Designing a minibinder against a Microbacteriaceae DNA topoisomerase

This site asks a binder to cover exposed hydrophobic side chains while also accommodating the arginines and loop backbone around them, polar groups that are costly to strip of water. The target is a DNA topoisomerase (ATP-hydrolyzing) from Microbacteriaceae, possibly a single domain of it, and the binder is a helical protein of 94 residues. All structures and binding outcomes here are computed rather than measured.

Target sequence: MDDELRNAQARREILAAYVTALDDPARLLRVCAEVGGDNDDARRAVAAAFGVSVHAADAILALQVRRFTPREIDRVRGELAEVDRRLRVLGA

Starting binder sequence: SKKDKEKVKELIDLIESVMVKIDALEEKFENKDISKDEMQELIDLYFEFKDLANEFIDLMKRIGKLKPMLKNMLVQSMEDYGEMAKIVYKKKNS

A model of the two together, with the target as the first chain:
């Protein structure tokens, strides 16, 4: 079993979703502010708005608002690039 | 209502604007390229964020749209910025 590959792929999914959401923080806040219904509705709305899985939307909703800044998105993009390099080494 | 939607949008835009200013000054703070006046500006912006975030939370609560996840995203940010304000204050006065 290649746990390293599976862990890297799971981390990549979350980081890519963060990049998508942090690139438009006002939209994320508006989606969250406009959702009716329960937490499942919020996760689905975020998933739909940003084209990510419901699992990734849940991770986005766990972020702090202060993470929605140019320097934070640059940091996350750097992390995503490192995970992509890791995946290439692992043969993915 | 339409008035509520306009106020929500206004507060979101103001919060984003304050966060961009914080981000720029935090970079200067981290690079040790920040004046005492700029450190005071950063402290003031942390408090402005807190005021705006609380106003947004109060509005969302009044209109029945304050979800726990939205509240948590803002409250955790206010707490972290509060700790940052203490750090910047100590450096400004050292």
């Amino acid at each position: 079993m290649d746990d390293e590959l599976r862990n890297a792929q799971a981390r990549r999914e979350i980081l890519a979703a963060y990049v998508t959401a942090l690139d438009d923080p006002a939209r994320l806040l508006r989606v969250c502010a406009e959702v009716g219904g329960d937490n499942d509705d919020a996760r689905r709305a975020v998933a739909a708005a940003f084209g990510v899985s419901v699992h990734a939307a849940d991770a986005i909703l766990a972020l702090q608002v202060r993470r929605f800044t140019p320097r934070e998105i640059d940091r996350v993009r750097g992390e995503l690039a490192e995970v992509d390099r890791r995946l290439r080494v692992l043969g993915a | 209502s339409k008035k509520d939607k306009e106020k929500v949008k206004e507060l979101i835009d103001l919060i984003e604007s304050v966060m961009v200013k914080i981000d720029a000054l935090e970079e200067k703070f981290e690079n040790k390229d920040i004046s005492k006046d700029e450190m005071q500006e950063l402290i003031d912006l942390y408090f402005e964020f807190k005021d705006l975030a609380n106003e947004f939370i109060d509005l969302m609560k009044r209109i029945g749209k304050l979800k726990p996840m939205l509240k948590n995203m803002l409250v955790q940010s206010m707490e972290d910025y509060g700790e940052m304000a203490k750090i910047v204050y100590k450096k400004k006065n050292s």

Each design is made from, and compared with, the best one so far, which I call the working design. Edited residues always belong to the binder.

1. L74F changes a helix 3 leucine that rests against target Val65. The design scores far above the start and becomes the working design. Phe74 keeps Val65 and also reaches target Leu29, while nearby binder residues gain backbone hydrogen bonds with target Gln64. The ring probably fills hydrophobic space that leucine leaves open.

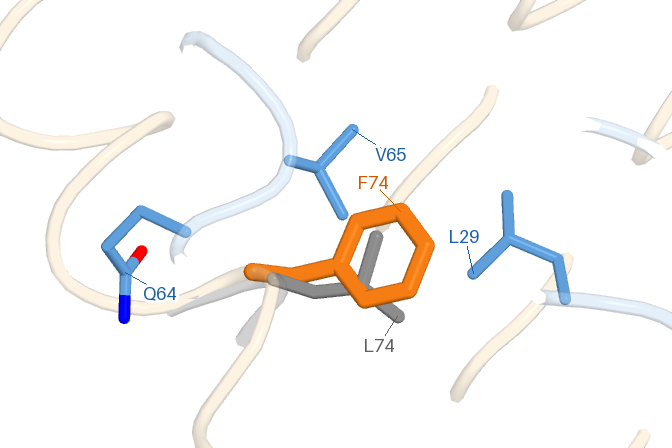
L74F beside target Leu29, Gln64 and Val65, with the old side chain gray, the new one orange and target residues blue. The close-ups each come from a single predicted structure, whose polar contacts are dashed; the description keeps to bonds found in a majority of the models.

2. M19L and D23L alter helix 1. Met19 touches target Val65 and Phe68, while Asp23 contacts target Pro70, hydrogen-bonds to Thr69 and the Arg71 backbone, and forms a salt bridge with Arg71. The pair ranks far lower. Leu19 touches Val65 and Arg66, and Leu23 meets Thr69 and Arg71 without any polar bonds. Losing the carboxylate is a plausible cause, though this design cannot separate the edits.

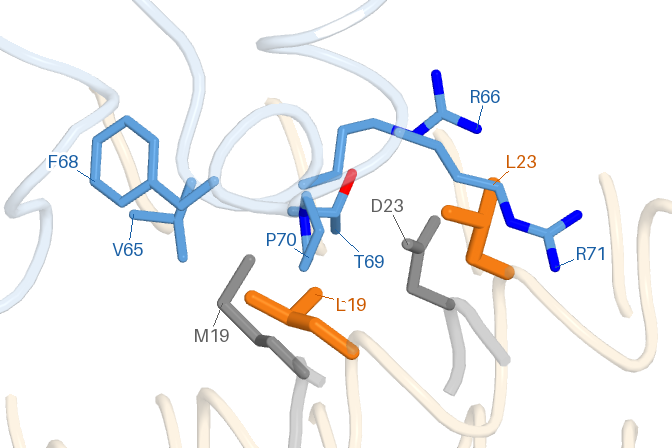
M19L and D23L with target Val65, Arg66, Phe68, Thr69, Pro70 and Arg71.

3. E27K replaces a helix 1 glutamate lying against target Arg71, and F74L replaces the ring on target Leu29 and Val65. This is expected to be a much weaker binder. Lys27 finds no steady partner, and Leu74 only grazes Val65. Undoing the first edit could explain the drop, and a positive charge near Arg71 may add to it.

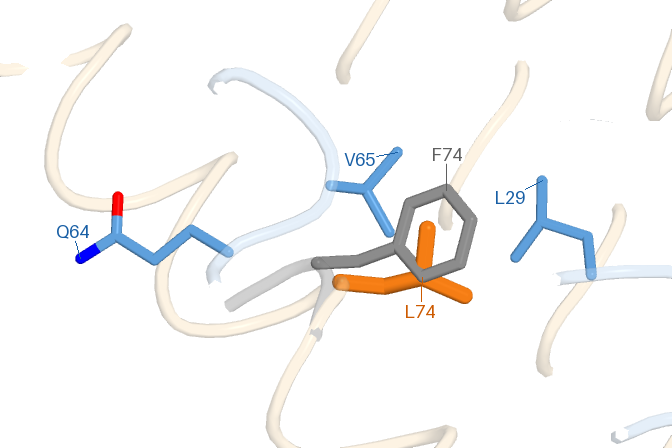
F74L with target Leu29, Gln64 and Val65.

4. M19A shortens the side chain that touches target Val65 and Phe68. The ranking is about the same, so Met19 stays. Ala19 makes only faint contact with these residues and Thr69, suggesting that methionine's bulk contributes little here.

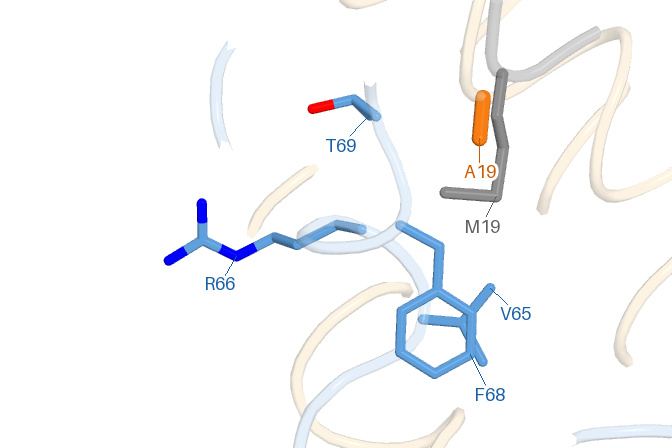
M19A with target Val65, Arg66, Phe68 and Thr69.

5. D23L, now alone, replaces the aspartate bonded to target Thr69 and Arg71. The predicted effect is strongly negative. The binder cannot be placed reliably, so there are no new contacts to interpret, but the likely problem is that leucine offers neither charge nor side-chain hydrogen bonds.

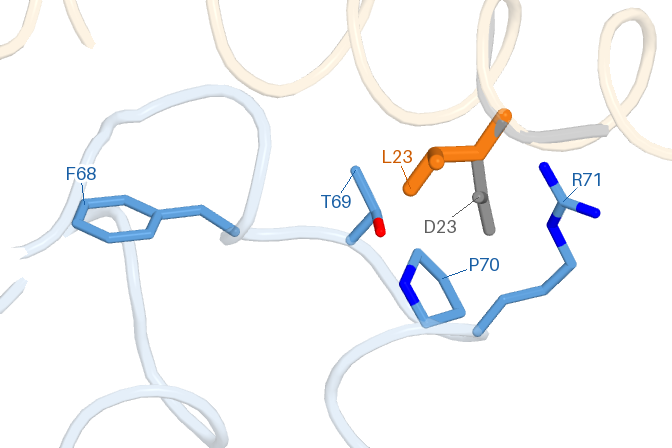
D23L laid onto the working design's pose, with target Phe68, Thr69, Pro70 and Arg71.

6. I12M and E26F both fall in helix 1, where Ile12 sits against target Ala26, Leu29 and Arg30, and Glu26 pairs with target Arg71. The design scores far below the working design. The binder shifts, with Met12 on Leu29 and Arg30, Phe26 skimming target Pro70, and binder Asp23 leaving target Thr69. Either edit might cause this displacement.

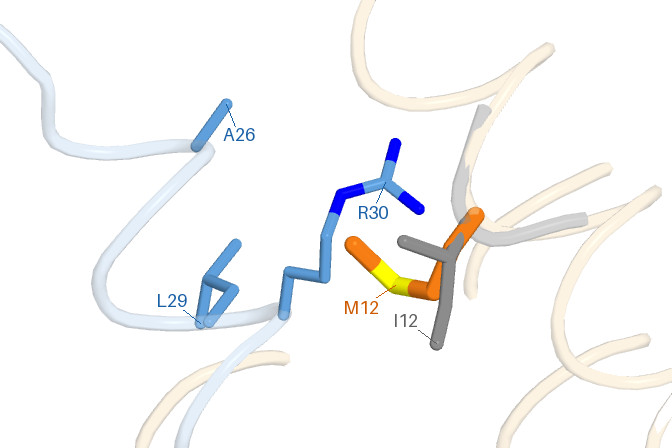
I12M with target Ala26, Leu29 and Arg30, the old binder laid onto the new pose.

7. M73L changes a helix 3 methionine that touches target Phe68 and shares a backbone hydrogen bond with target Val65. The edit is computed to be very unfavorable. Leu73 retains that bond but contacts target Leu61 instead of Phe68. A shorter, branched side chain probably cannot follow methionine's path.

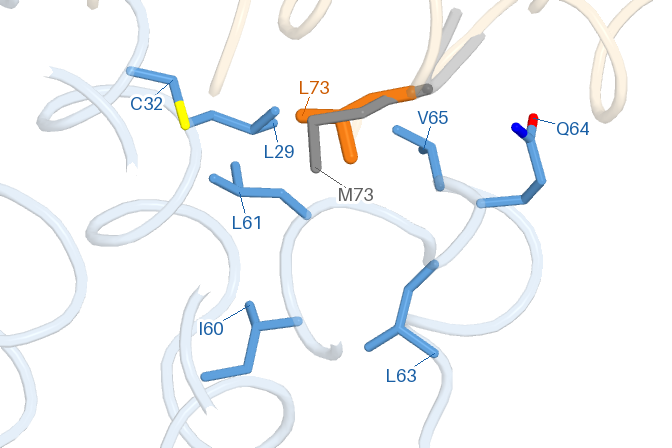
M73L with target Leu29, Cys32, Ile60, Leu61, Leu63, Gln64 and Val65.

8. I12M returns with D23Q, changing the isoleucine on target Ala26, Leu29 and Arg30 and the aspartate at target Thr69 and Arg71. The combination ranks much lower. Met12 retains only Leu29. Gln23 still hydrogen-bonds to Thr69 but makes no salt bridge, and binder Glu26 and Glu30 lose theirs to Arg71. Lost charge pairing and poorer packing may both matter.

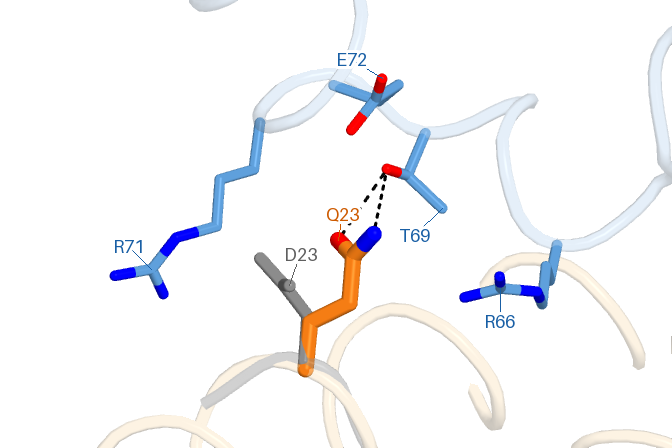
D23Q with target Arg66, Thr69, Arg71 and Glu72, the old binder laid onto the new pose.

9. M19V changes the methionine on target Val65 and Phe68, and D80T replaces a helix 3 aspartate salt-bridged to target Arg66. The predicted effect is positive, and both edits enter the working design. Val19 and Thr80 each lie against Arg66, and Thr80 hydrogen-bonds to target Gln64. Binder Lys65 and Met69 gain hydrogen bonds with target Glu34 and Asn39, respectively, while binder Asp23 loses its hydrogen bonds but keeps its salt bridge. The gain may come from this broader resettling, and neither edit can be credited alone.

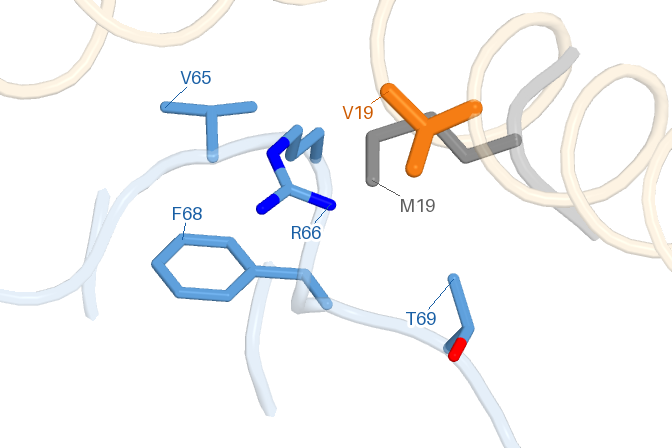
M19V with target Val65, Arg66, Phe68 and Thr69.

10. E16M replaces a helix 1 glutamate that only brushes target Pro25 and Ala26. It scores about level and is not kept. Met16 settles against both, plus target Leu29 and Phe68. The contacts do not explain why this extra packing brings no gain.

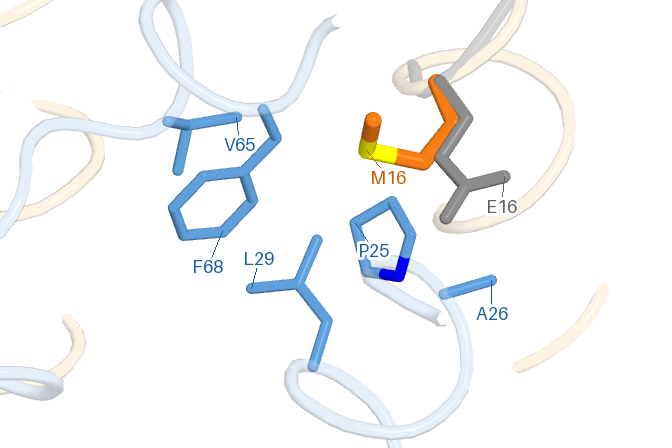
E16M with target Pro25, Ala26, Leu29, Val65 and Phe68.

11. Q76G removes a helix 3 side chain lying against target Gln64. The predicted effect is neutral, and Gln76 stays. Gly76 makes a backbone hydrogen bond to Gln64, so the side chain seems dispensable.

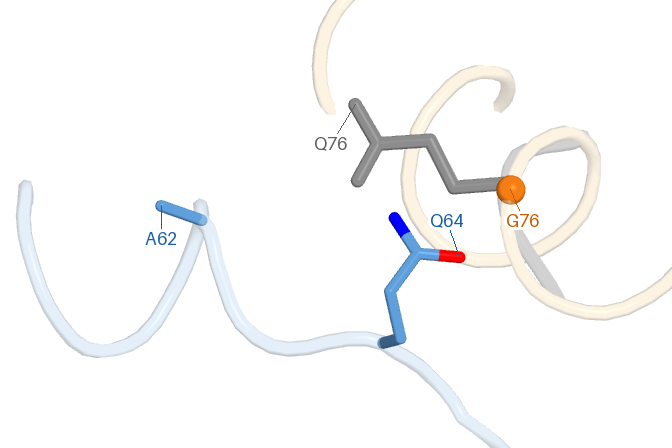
Q76G with target Ala62 and Gln64.

12. V19A trims the valine on target Arg66, and M69Q replaces a helix 3 methionine touching target Asn39, Arg43 and Leu61. The design is expected to be a weaker binder. Ala19 loses Arg66, and Gln69 keeps only Leu61, giving up the backbone hydrogen bond to Asn39. Alanine was tolerated at 19 earlier, which points toward M69Q, but that comparison was against methionine, so either edit could contribute.

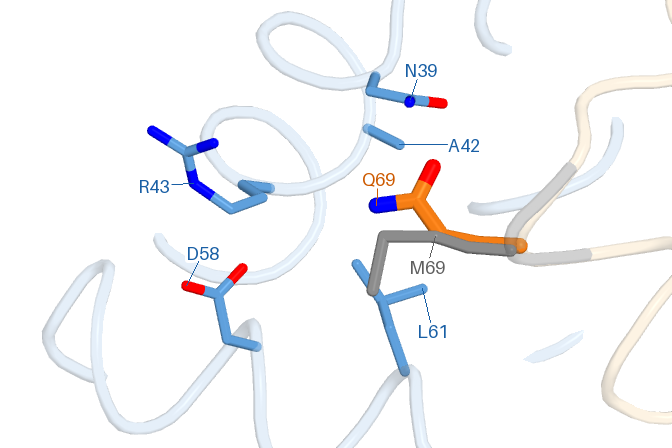
M69Q with target Asn39, Ala42, Arg43, Asp58 and Leu61.

13. F74M and Q76I change the ring on target Leu29 and Val65 and the glutamine on target Gln64. Together they rank lower. Both new residues keep those partners, but binder Lys65 and Met69 lose their hydrogen bonds to the target. Since position 76 tolerates glycine, losing the rigid ring is the likelier cause, though it is not isolated.

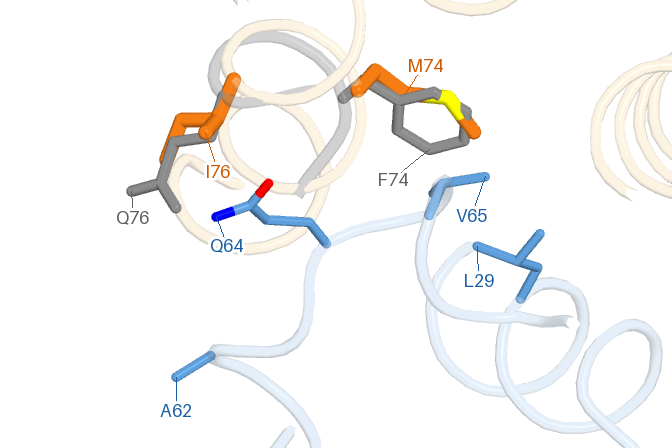
F74M and Q76I with target Leu29, Ala62, Gln64 and Val65.

14. D23T replaces the aspartate that now touches target Thr69 and pairs with target Arg71. It scores far below the working design. Thr23 touches both but makes no salt bridge. Together with the leucine and glutamine variants, this suggests that the negative charge matters more than polarity alone.

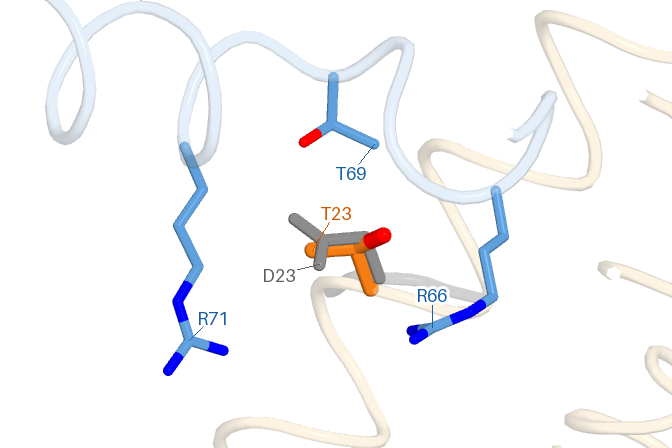
D23T with target Arg66, Thr69 and Arg71.

15. M73W changes the methionine now resting on target Leu61 and Phe68. The predicted effect is large and negative. Trp73 spreads onto target Leu28, Leu29, Cys32, Leu63 and Val65 and hydrogen-bonds to the target backbone, yet binder Lys65 and Lys67 lose bonds to target Glu34 and Val35. The bulky indole may make room for itself at the neighboring loop's expense.

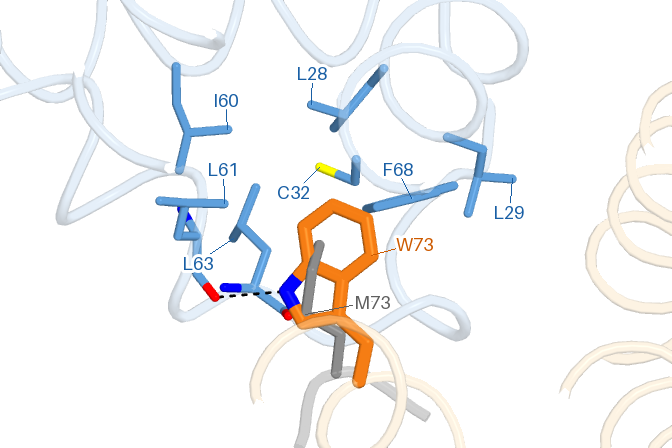
M73W with target Leu28, Leu29, Cys32, Ile60, Leu61, Leu63 and Phe68.

16. K67H edits a loop lysine that hydrogen-bonds to the backbone of target Cys32 and Val35 and lies along Val35, Asp38 and Ala42. The rank hardly moves, and Lys67 stays. His67 keeps just the Cys32 bond and the Ala42 contact, so the others appear to add little.

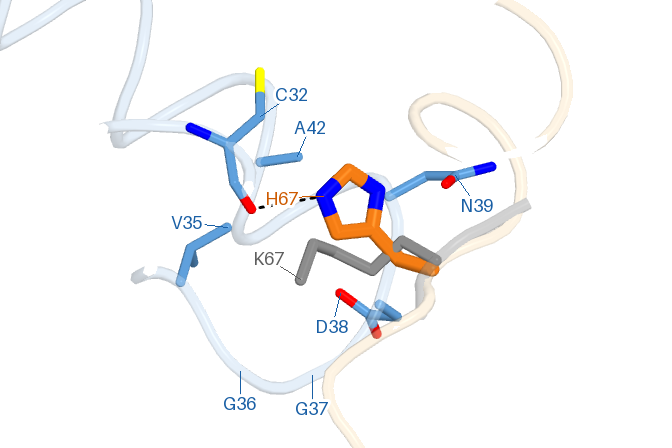
K67H with target Cys32, Val35 through Asn39, and Ala42.

17. L70I and Q76N alter helix 3 residues touching target Cys32 and Gln64, respectively. The design scores about the same and is not carried forward. Both contacts persist, as seems reasonable for such conservative replacements.

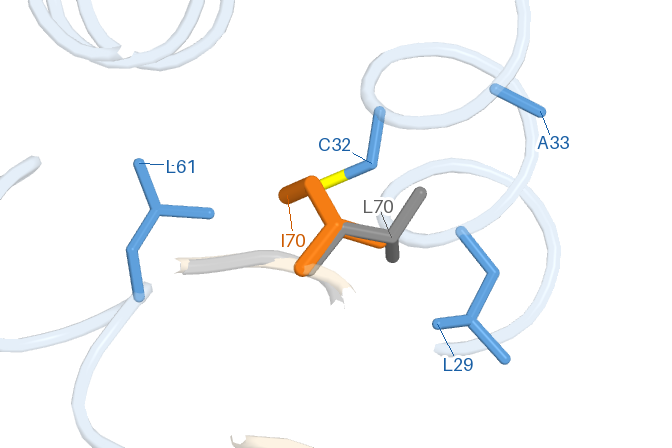
L70I with target Leu29, Cys32, Ala33 and Leu61.

18. F74W enlarges the ring on target Leu29 and Val65. The edit is computed to be unfavorable. Trp74 has the same partners, and binder Gln76 gains a hydrogen bond to target Gln64, but binder Met69 loses its bond to target Asn39. The indole may be too large to let helix 3 sit as before.

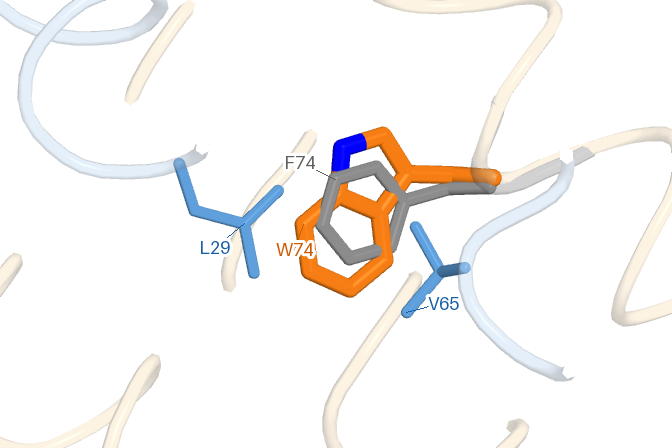
F74W with target Leu29 and Val65.

The best of the series is design 9, which carries L74F, M19V and D80T. It ranks far above the start, and its interface is predicted with confidence.

Final binder sequence: SKKDKEKVKELIDLIESVVVKIDALEEKFENKDISKDEMQELIDLYFEFKDLANEFIDLMKRIGKLKPMLKNMFVQSMETYGEMAKIVYKKKNS

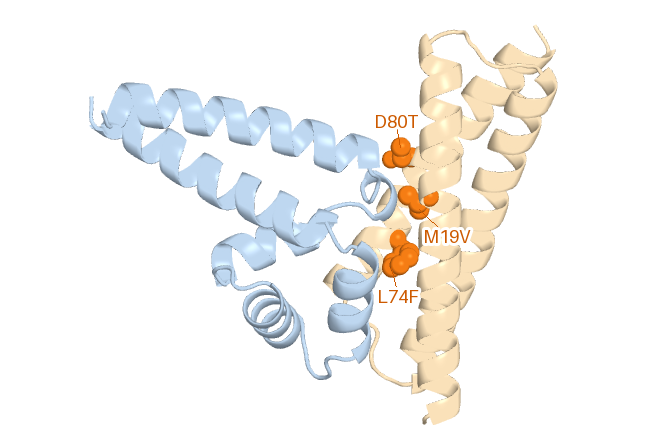
The final complex, with the target pale blue, the binder pale orange and side chains that differ from the start as orange spheres.

For this target, the predictions favor a hydrophobic center of well-matched size with an acidic anchor beside it. Binder position 74 does best with phenylalanine over target Leu29 and Val65, position 73 with flexible methionine against target Leu61 and Phe68, and position 23 with aspartate facing target Arg71. Binder Val19 and Thr80 are favored as a pair around target Arg66. Binder Ile12 and Met69 look worth keeping, although they were only changed alongside other edits, while positions 16, 67, 70 and 76 tolerate the replacements tried.

The predictions argue against an uncharged residue at 23 and against leucine or tryptophan at either 73 or 74. They also give no reason to add bulk just to touch more of the target, since Met16 gains nothing that way and Trp73 ranks far lower.